# Mutating a nanobody against an ASCH domain-containing protein

A histidine, with a ring that can both stack and form hydrogen bonds, sits on a helix of the ASCH domain-containing protein from Candidatus Binataceae. It belongs to the site chosen for a nanobody (VHH), along with tyrosines, leucines and charged residues. All structures and changes in binding described here were computed, and none was measured.

Target sequence: MSRSEEQRALSIRQPWAYAILHLGKDVENRPWRTHYRGRILIQAALKIERKEAAKLKLDLDELPTGAIVGSVEIVDCVRNSKSKWAIRGQWHWKLENPRYLAKPIPFKGALGFIRVPPRLLNGKHFLASNKARI

Starting nanobody: QVQLVESGGGLVQPGRSLRLSCAASGYTIAVIGLAWYRQAPGKQRELVASIYIRGKTNYADSVKGRFTISRDNGKNTVYLQMNSLKPEDTAVYYCNVIGLDYWGQGTQVTVSS

A model of the two together, with the target as the first chain:
Amino acid sequence: MSRSEEQRALSIRQPWAYAILHLGKDVENRPWRTHYRGRILIQAALKIERKEAAKLKLDLDELPTGAIVGSVEIVDCVRNSKSKWAIRGQWHWKLENPRYLAKPIPFKGALGFIRVPPRLLNGKHFLASNKARI
Amino acid sequence: QVQLVESGGGLVQPGRSLRLSCAASGYTIAVIGLAWYRQAPGKQRELVASIYIRGKTNYADSVKGRFTISRDNGKNTVYLQMNSLKPEDTAVYYCNVIGLDYWGQGTQVTVSS
Repeated sequence: MSRSEEQRALSIRQPWAYAILHLGKDVENRPWRTHYRGRILIQAALKIERKEAAKLKLDLDELPTGAIVGSVEIVDCVRNSKSKWAIRGQWHWKLENPRYLAKPIPFKGALGFIRVPPRLLNGKHFLASNKARI
Repeated sequence: QVQLVESGGGLVQPGRSLRLSCAASGYTIAVIGLAWYRQAPGKQRELVASIYIRGKTNYADSVKGRFTISRDNGKNTVYLQMNSLKPEDTAVYYCNVIGLDYWGQGTQVTVSS
């Protein structure tokens, strides 16, 4: 698949990476818009937003950090999302089709989109975060 | 759509036992924490028990020693074993993913003579 050759990651703090992958978070909030559309890797940042994890009743010991933890598709970028995850006044990067890695891949975060060497993903299996029940 | 389906409720006499099941579909429970909540008429929904990915559990004080939460990742199911039931345990019981604000219809438990 030629799009996987671009292998871009975005650094996202916990618990939001976990929420995207497992709790149906369908918006990533950023102060600037993106024109990028396509699948991105999610790199869970080292810093955890501890208050937010507590509000979600999550166990901090179960939140991977400093690693690629999954992927998701960016399908749109708006300012007026009605998602409960949207923060007023920010750009709402709309997300679909999350997939998680059972074994996170250690990887350093950075600002903006990060290029990930394709070989780092060899032999890694992304699993669908939800089921095809209709 | 993700679905968690509660079952196993019923009408029982005080002192008896019930086992509730929560079957997940479209959703693997191996990577999430799960909890049981209950809501009695006229009351707010309250946490009963929770179980995390590595097996850590928490219980409400009112059920400690009587209720046991467990998970079977192979069957994609979470259980609540309810022993020594009291009339105060009467409620609709809901299974829920920790961190997710999503509630099904639940399963009714009624403890009455």

Residues are numbered sequentially along each chain, not by an antibody scheme. In the starting model, the nanobody's CDR1 met that histidine, H22, together with target Y18 and Y100. CDR2 lay along target residues K57 to E62, CDR3 reached target L23, L56 and K57, and framework Y37 formed a hydrogen bond with target K57. Each mutant was made from the best design so far and compared with it.

## G99T

Replacing G99 in CDR3 with threonine made the predicted affinity much lower. The glycine had formed a backbone-to-backbone hydrogen bond with target L56. Threonine still bonded to the L56 backbone and touched target L23, but the original pairing was lost and the nanobody shifted, bringing its L100 against target R133 and I134. A branched side chain probably hindered the close approach that glycine allowed, and G99 was retained.

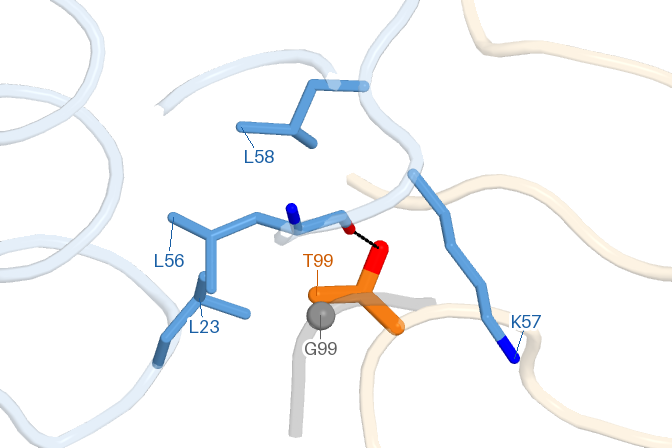
G99T near target L23, L56, K57 and L58, with the old side chain in gray, the new one in orange and target residues in blue. Throughout, dashed lines are the polar contacts of just the one model drawn; some don't hold up in repeat predictions, and the text doesn't count them.

## Y27W

The CDR1 mutation Y27W was computed to be favorable. Tyrosine had made a hydrogen bond to the backbone of target H22. Tryptophan gave this up and lay against target N130 and I134, while nanobody Y102 also gained contact with I134. The broader ring system may have covered enough of the target's C-terminal loop to outweigh the lost bond. This mutant became the best design so far.

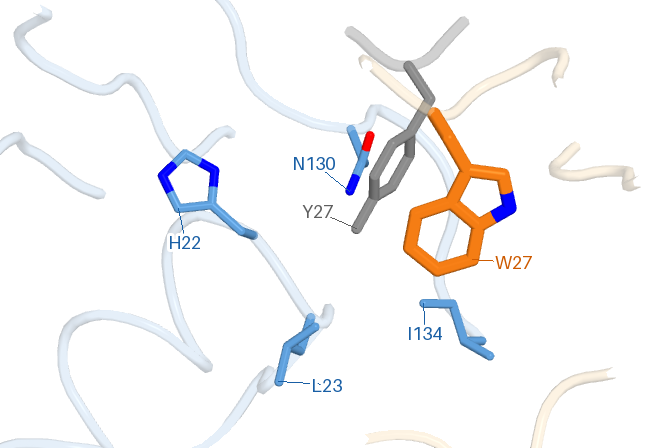
Y27W with target H22, L23, N130 and I134.

## V31S

With serine in place of V31 in CDR1, the predicted affinity was lower. Valine had rested against target H22 and Y100, with its backbone hydrogen-bonded to target Y18. Serine kept the Y100 contact, but its backbone bonded to H22 instead. Nanobody K56 gained salt bridges to target D59 and D61, while nanobody Y37 and Y52 lost their bonds to target K57. Valine, which stayed, seemed to position the loop better.

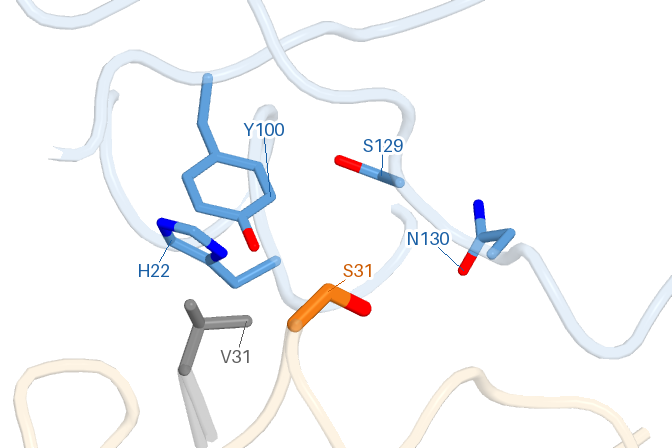
V31S with target H22, Y100, S129 and N130.

## Y102P

Proline at CDR3 position 102 was computed to be strongly unfavorable. The tyrosine had touched target I134, whereas proline made no lasting contact. The nanobody moved, and its CDR1 lost the backbone bonds from T28 to target N130 and from V31 to target Y18. Proline restricts the backbone and cannot donate a hydrogen bond, so the cause may have been a change in loop shape. The mutation was dropped.

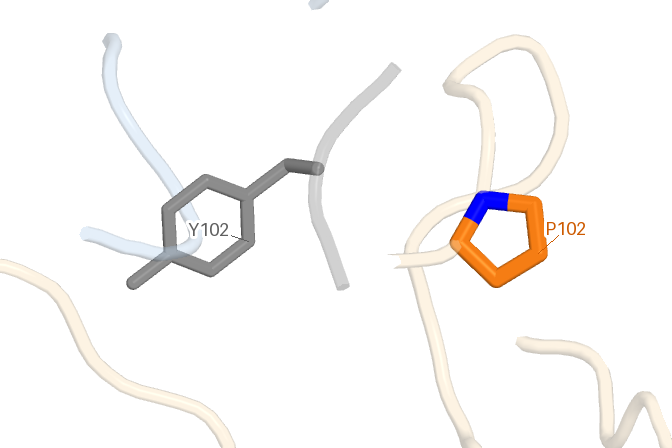
Y102P, with the old nanobody laid onto the new pose and no target residue close enough to be drawn.

## V31Y

V31Y also lowered the predicted affinity. Like valine, the tyrosine contacted target H22 and Y100, and it added a hydrogen bond to Y100. Yet its backbone switched from target Y18 to H22, just as with serine. That a larger and a smaller residue shared this change suggested that loop placement mattered more than an extra bond. Valine was kept.

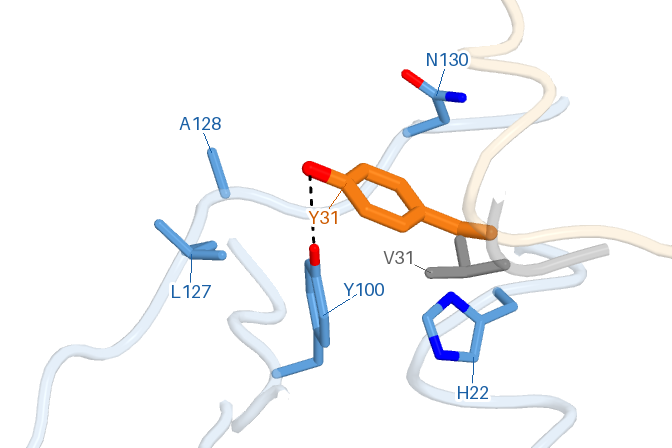
V31Y with target H22, Y100, L127, A128 and N130.

## Y52H

Predicted affinity fell sharply when Y52 in CDR2 became histidine. Tyrosine had lain across target L58 and D59 and formed a hydrogen bond to the K57 backbone. Histidine kept the D59 contact and bonded to target E62, but no longer reached K57 or L58. CDR1 also lost its backbone bonds to target Y18 and N130. The shorter ring apparently could not span this stretch, and Y52 remained.

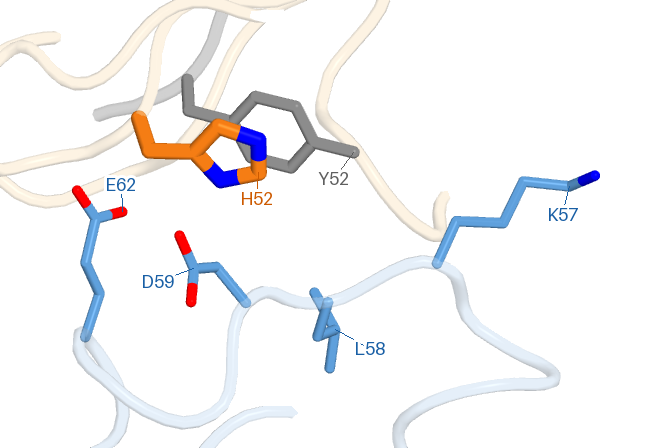
Y52H with target K57, L58, D59 and E62.

## G26T

Threonine in place of G26 in CDR1 gave a higher predicted affinity. Glycine had only grazed target N130 and K131, and threonine had no persistent contact of its own. Its neighbor W27, however, gained contact with target L23 and a hydrogen bond to the K131 backbone. Nanobody K56 formed a salt bridge with target D59, and nanobody Y102 left target I134.

The benefit was presumably indirect: threonine permits fewer backbone conformations than glycine and may have helped seat the tryptophan. G26T/Y27W became the best design so far.

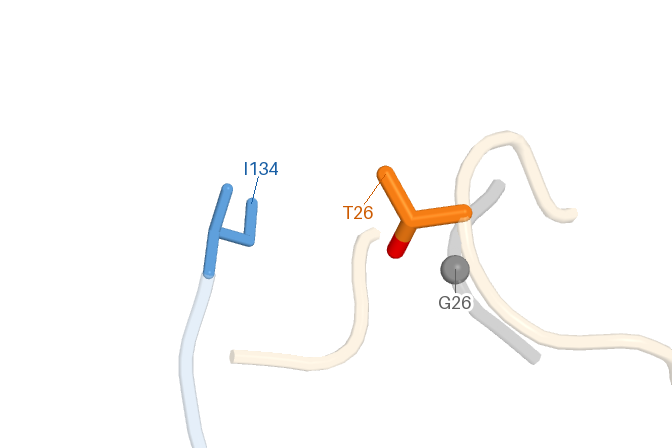
G26T with target I134.

## Y52T

The CDR2 mutation Y52T was computed to be highly unfavorable. The tyrosine's contacts with target K57, L58 and D59 could not be compared with new ones, because the mutant had no reliable placement on the target. Together with Y52H, this suggested a need for the length and flat face of tyrosine, which was retained.

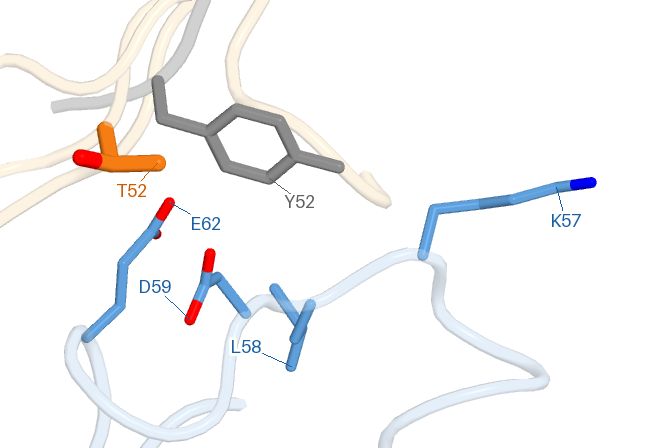
Y52T with target K57, L58, D59 and E62.

## G33E

Changing G33 in CDR1 to glutamate gave a far lower predicted affinity. Glycine had only brushed target Y18. Glutamate contacted target L58, D59 and L63 and made hydrogen bonds to Y18 and the D59 backbone. However, the nanobody shifted, and its W27 lost both target L23 and the bond to K131. A long acidic side chain probably fitted poorly among leucines and an aspartate, so glycine stayed.

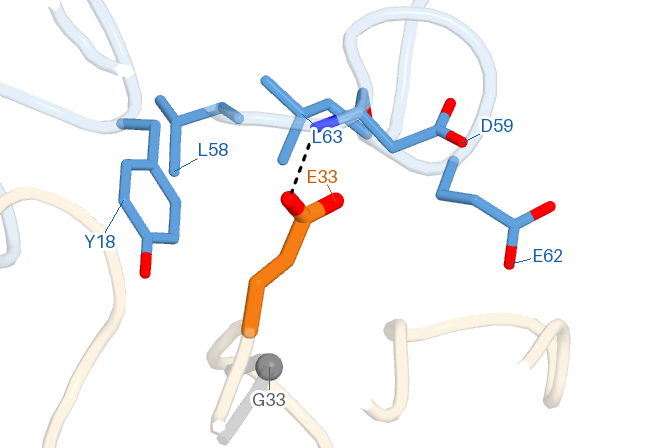
G33E with target Y18, L58, D59, E62 and L63, the old nanobody laid onto the new pose.

## W27F

For W27F in CDR1, the predicted affinity was much lower. Tryptophan had touched target L23, N130 and K131 and bonded to the K131 backbone, whereas phenylalanine kept only N130. Phenylalanine is smaller and lacks the indole NH, so aromatic character alone appeared insufficient. Tryptophan was kept.

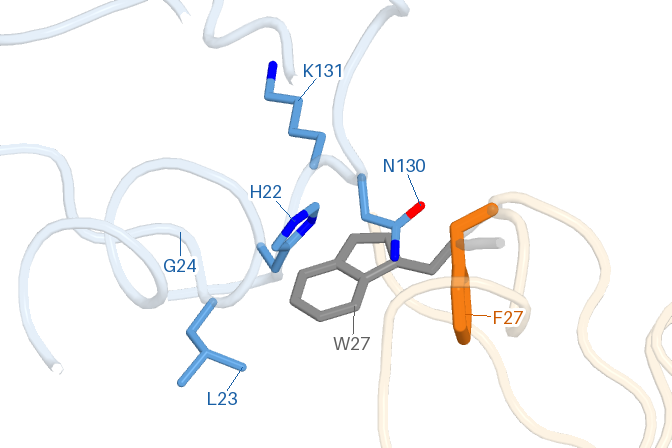
W27F with target H22, L23, G24, N130 and K131.

## I98T

Threonine at CDR3 position 98 was computed to be very unfavorable. Isoleucine had leaned against target K57, whose long hydrocarbon stem offers a nonpolar surface despite its charged tip. The mutant gave no dependable model of the complex, leaving the cause uncertain, although a shorter, polar residue might cover that stem poorly. I98 was retained.

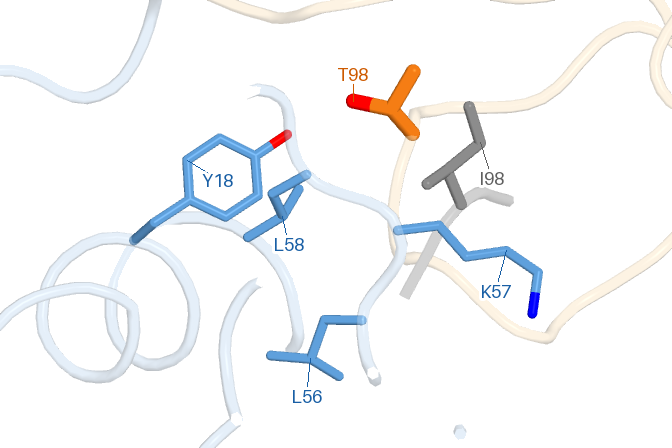
I98T with target Y18, L56, K57 and L58.

## I98Y

I98Y likewise produced a large drop in predicted affinity. No convincing binding pose emerged to show what replaced the contact between isoleucine and target K57. Since a bigger residue had fared poorly as well as a smaller one, shape may have mattered here alongside polarity. The mutant was set aside.

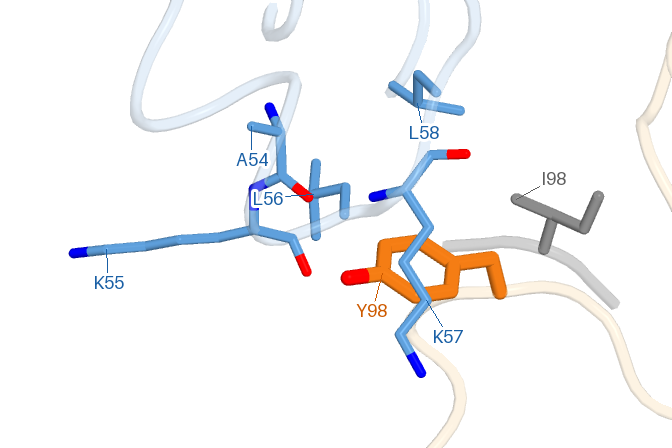
I98Y laid onto the earlier design's pose, with target A54, K55, L56, K57 and L58.

## W27I

Substituting isoleucine for W27 was computed to be strongly unfavorable. It barely reached target N130 and lost the tryptophan's contacts with L23 and K131, including the hydrogen bond. Hydrophobicity evidently did not make up for lost reach. Of the residues tried here, only tryptophan bridged L23 and the C-terminal loop, and it remained.

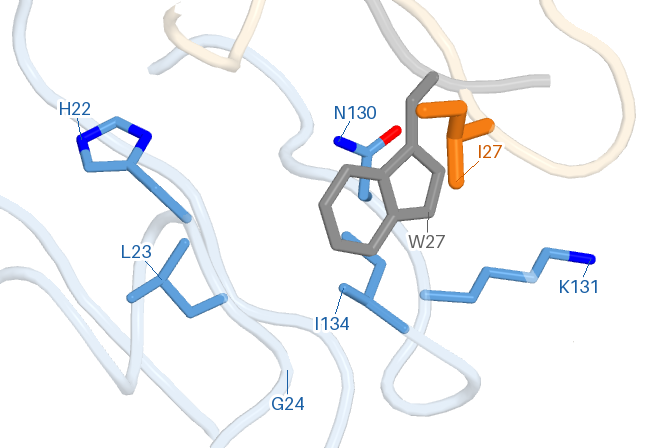
W27I with target H22, L23, G24, N130, K131 and I134.

## I32N

Predicted affinity was far lower with asparagine in place of I32 in CDR1. Isoleucine had rested against target H22, while asparagine formed a hydrogen bond to its backbone. The nanobody moved, its V31 lost the bond to target Y18, and its W27 lost target L23 and the bond to K131. A polar link seemed a poor substitute for nonpolar bulk beside the histidine, and I32 stayed.

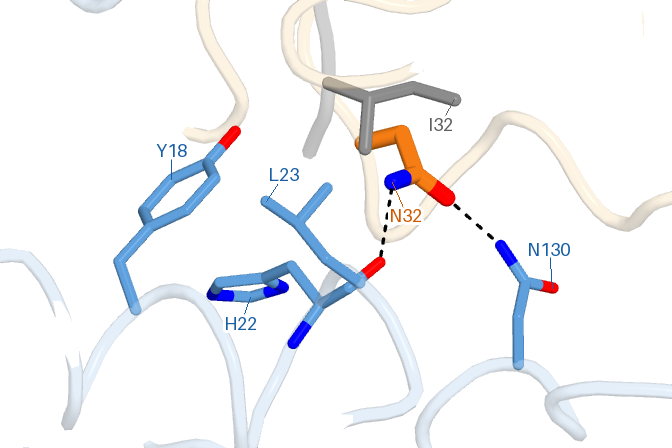
I32N with target Y18, H22, L23 and N130.

## I32A

Trimming I32 to alanine was also computed to be highly unfavorable. Alanine held no stable contact with target H22 or any other target residue. Again the pose changed, and the bonds from nanobody V31 to target Y18 and from W27 to target K131 disappeared. Isoleucine probably served as a prop against H22 that kept CDR1 aligned, so it was retained.

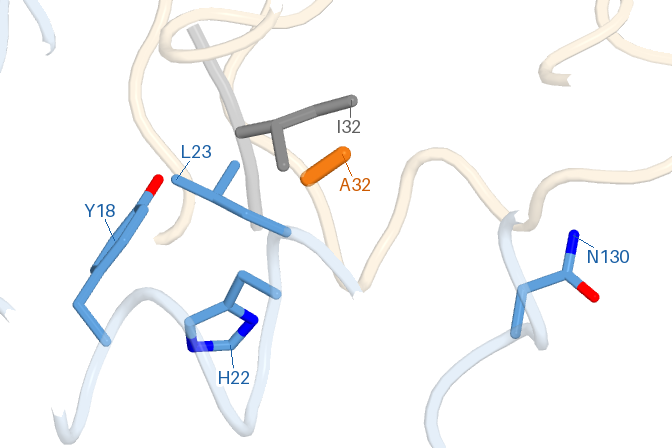
I32A with target Y18, H22, L23 and N130.

## V31T

The V31T mutant had a lower predicted affinity. Threonine, close to valine in shape, kept the contact with target Y100 and added a hydrogen bond to target N130. Its side chain no longer rested on target H22, and its backbone bonded to H22 in place of Y18. Nanobody W27 and Y52 also lost their bonds to the target backbone. Every replacement tried here carried a hydroxyl and lost the Y18 bond, suggesting a preference for compact, nonpolar valine, which was kept.

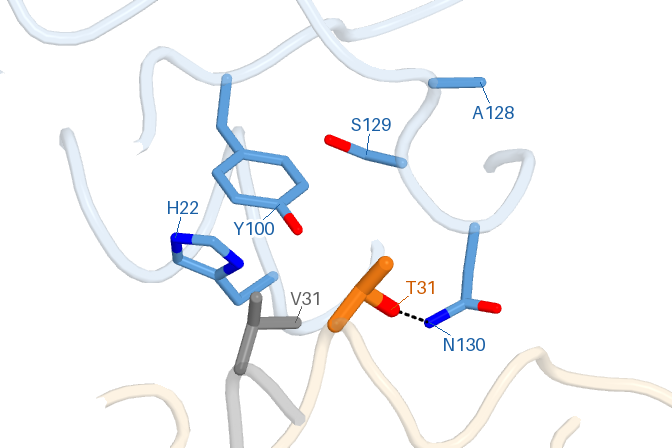
V31T with target H22, Y100, A128, S129 and N130.

## I98W

Tryptophan at position 98 made the predicted affinity much lower. As with threonine and tyrosine, the mutant could not be placed with confidence, so its contacts were unknown. The results were consistent with a snug space beside target K57 suited to a medium-sized aliphatic residue. Isoleucine remained.

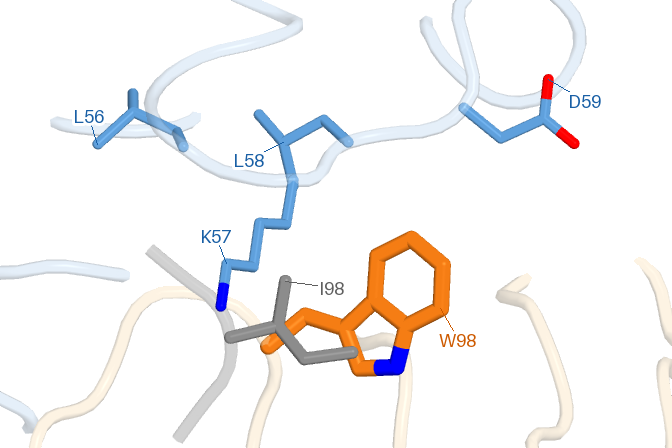
I98W with target L56, K57, L58 and D59.

## R54K

The conservative CDR2 mutation R54K was computed to be strongly unfavorable. Arginine and lysine both lay against target E62 and bonded to it through their backbones, and both carry a positive charge. The contacts therefore did not explain the difference. Arginine was kept.

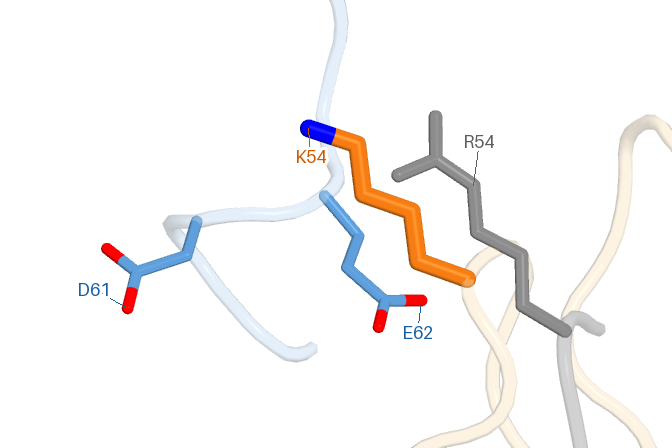
R54K with target D61 and E62.

## The G26T/Y27W design

The best design overall carried G26T/Y27W. Its predicted affinity was much higher than that of the starting nanobody, and its interface was modelled with confidence.

Final nanobody: QVQLVESGGGLVQPGRSLRLSCAASTWTIAVIGLAWYRQAPGKQRELVASIYIRGKTNYADSVKGRFTISRDNGKNTVYLQMNSLKPEDTAVYYCNVIGLDYWGQGTQVTVSS

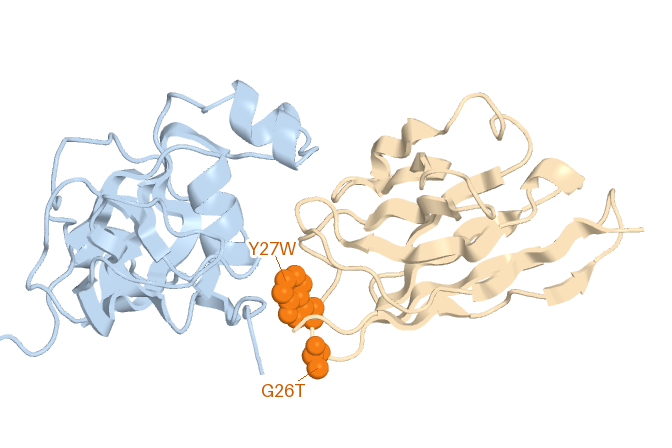
The whole final complex, with the target in pale blue, the nanobody in pale orange and the side chains that differ from the start as orange spheres.

## What the predictions favor for this target

In CDR1, the predictions favored tryptophan at position 27, broad enough to join target L23 to N130 and K131 and able to bond to the K131 backbone. Threonine was preferred to glycine at 26, probably for its effect on the loop. Around target H22, the nanobody did best with the branched, nonpolar V31 and I32, with the V31 backbone bonded to target Y18.

Along target L56 to E62, the preferred nanobody residues were tyrosine at 52 to span K57 to D59, isoleucine at 98 against K57, and glycine at 99 for backbone pairing with L56. Arginine was preferred to lysine at 54, for reasons that remained unclear. Nanobody T28, Y37, I53, K56 and L100 also contacted the target, but their side chain preferences were not tested.

The predictions argued against smaller residues at nanobody positions 27, 32 and 52, hydroxyl-bearing residues at 31, threonine or large aromatics at 98, glutamate at 33, threonine at 99 and proline at 102. They favored preserving the existing fit over adding polar contacts, since new hydrogen bonds and salt bridges repeatedly came with lower predicted affinity when established contacts were lost.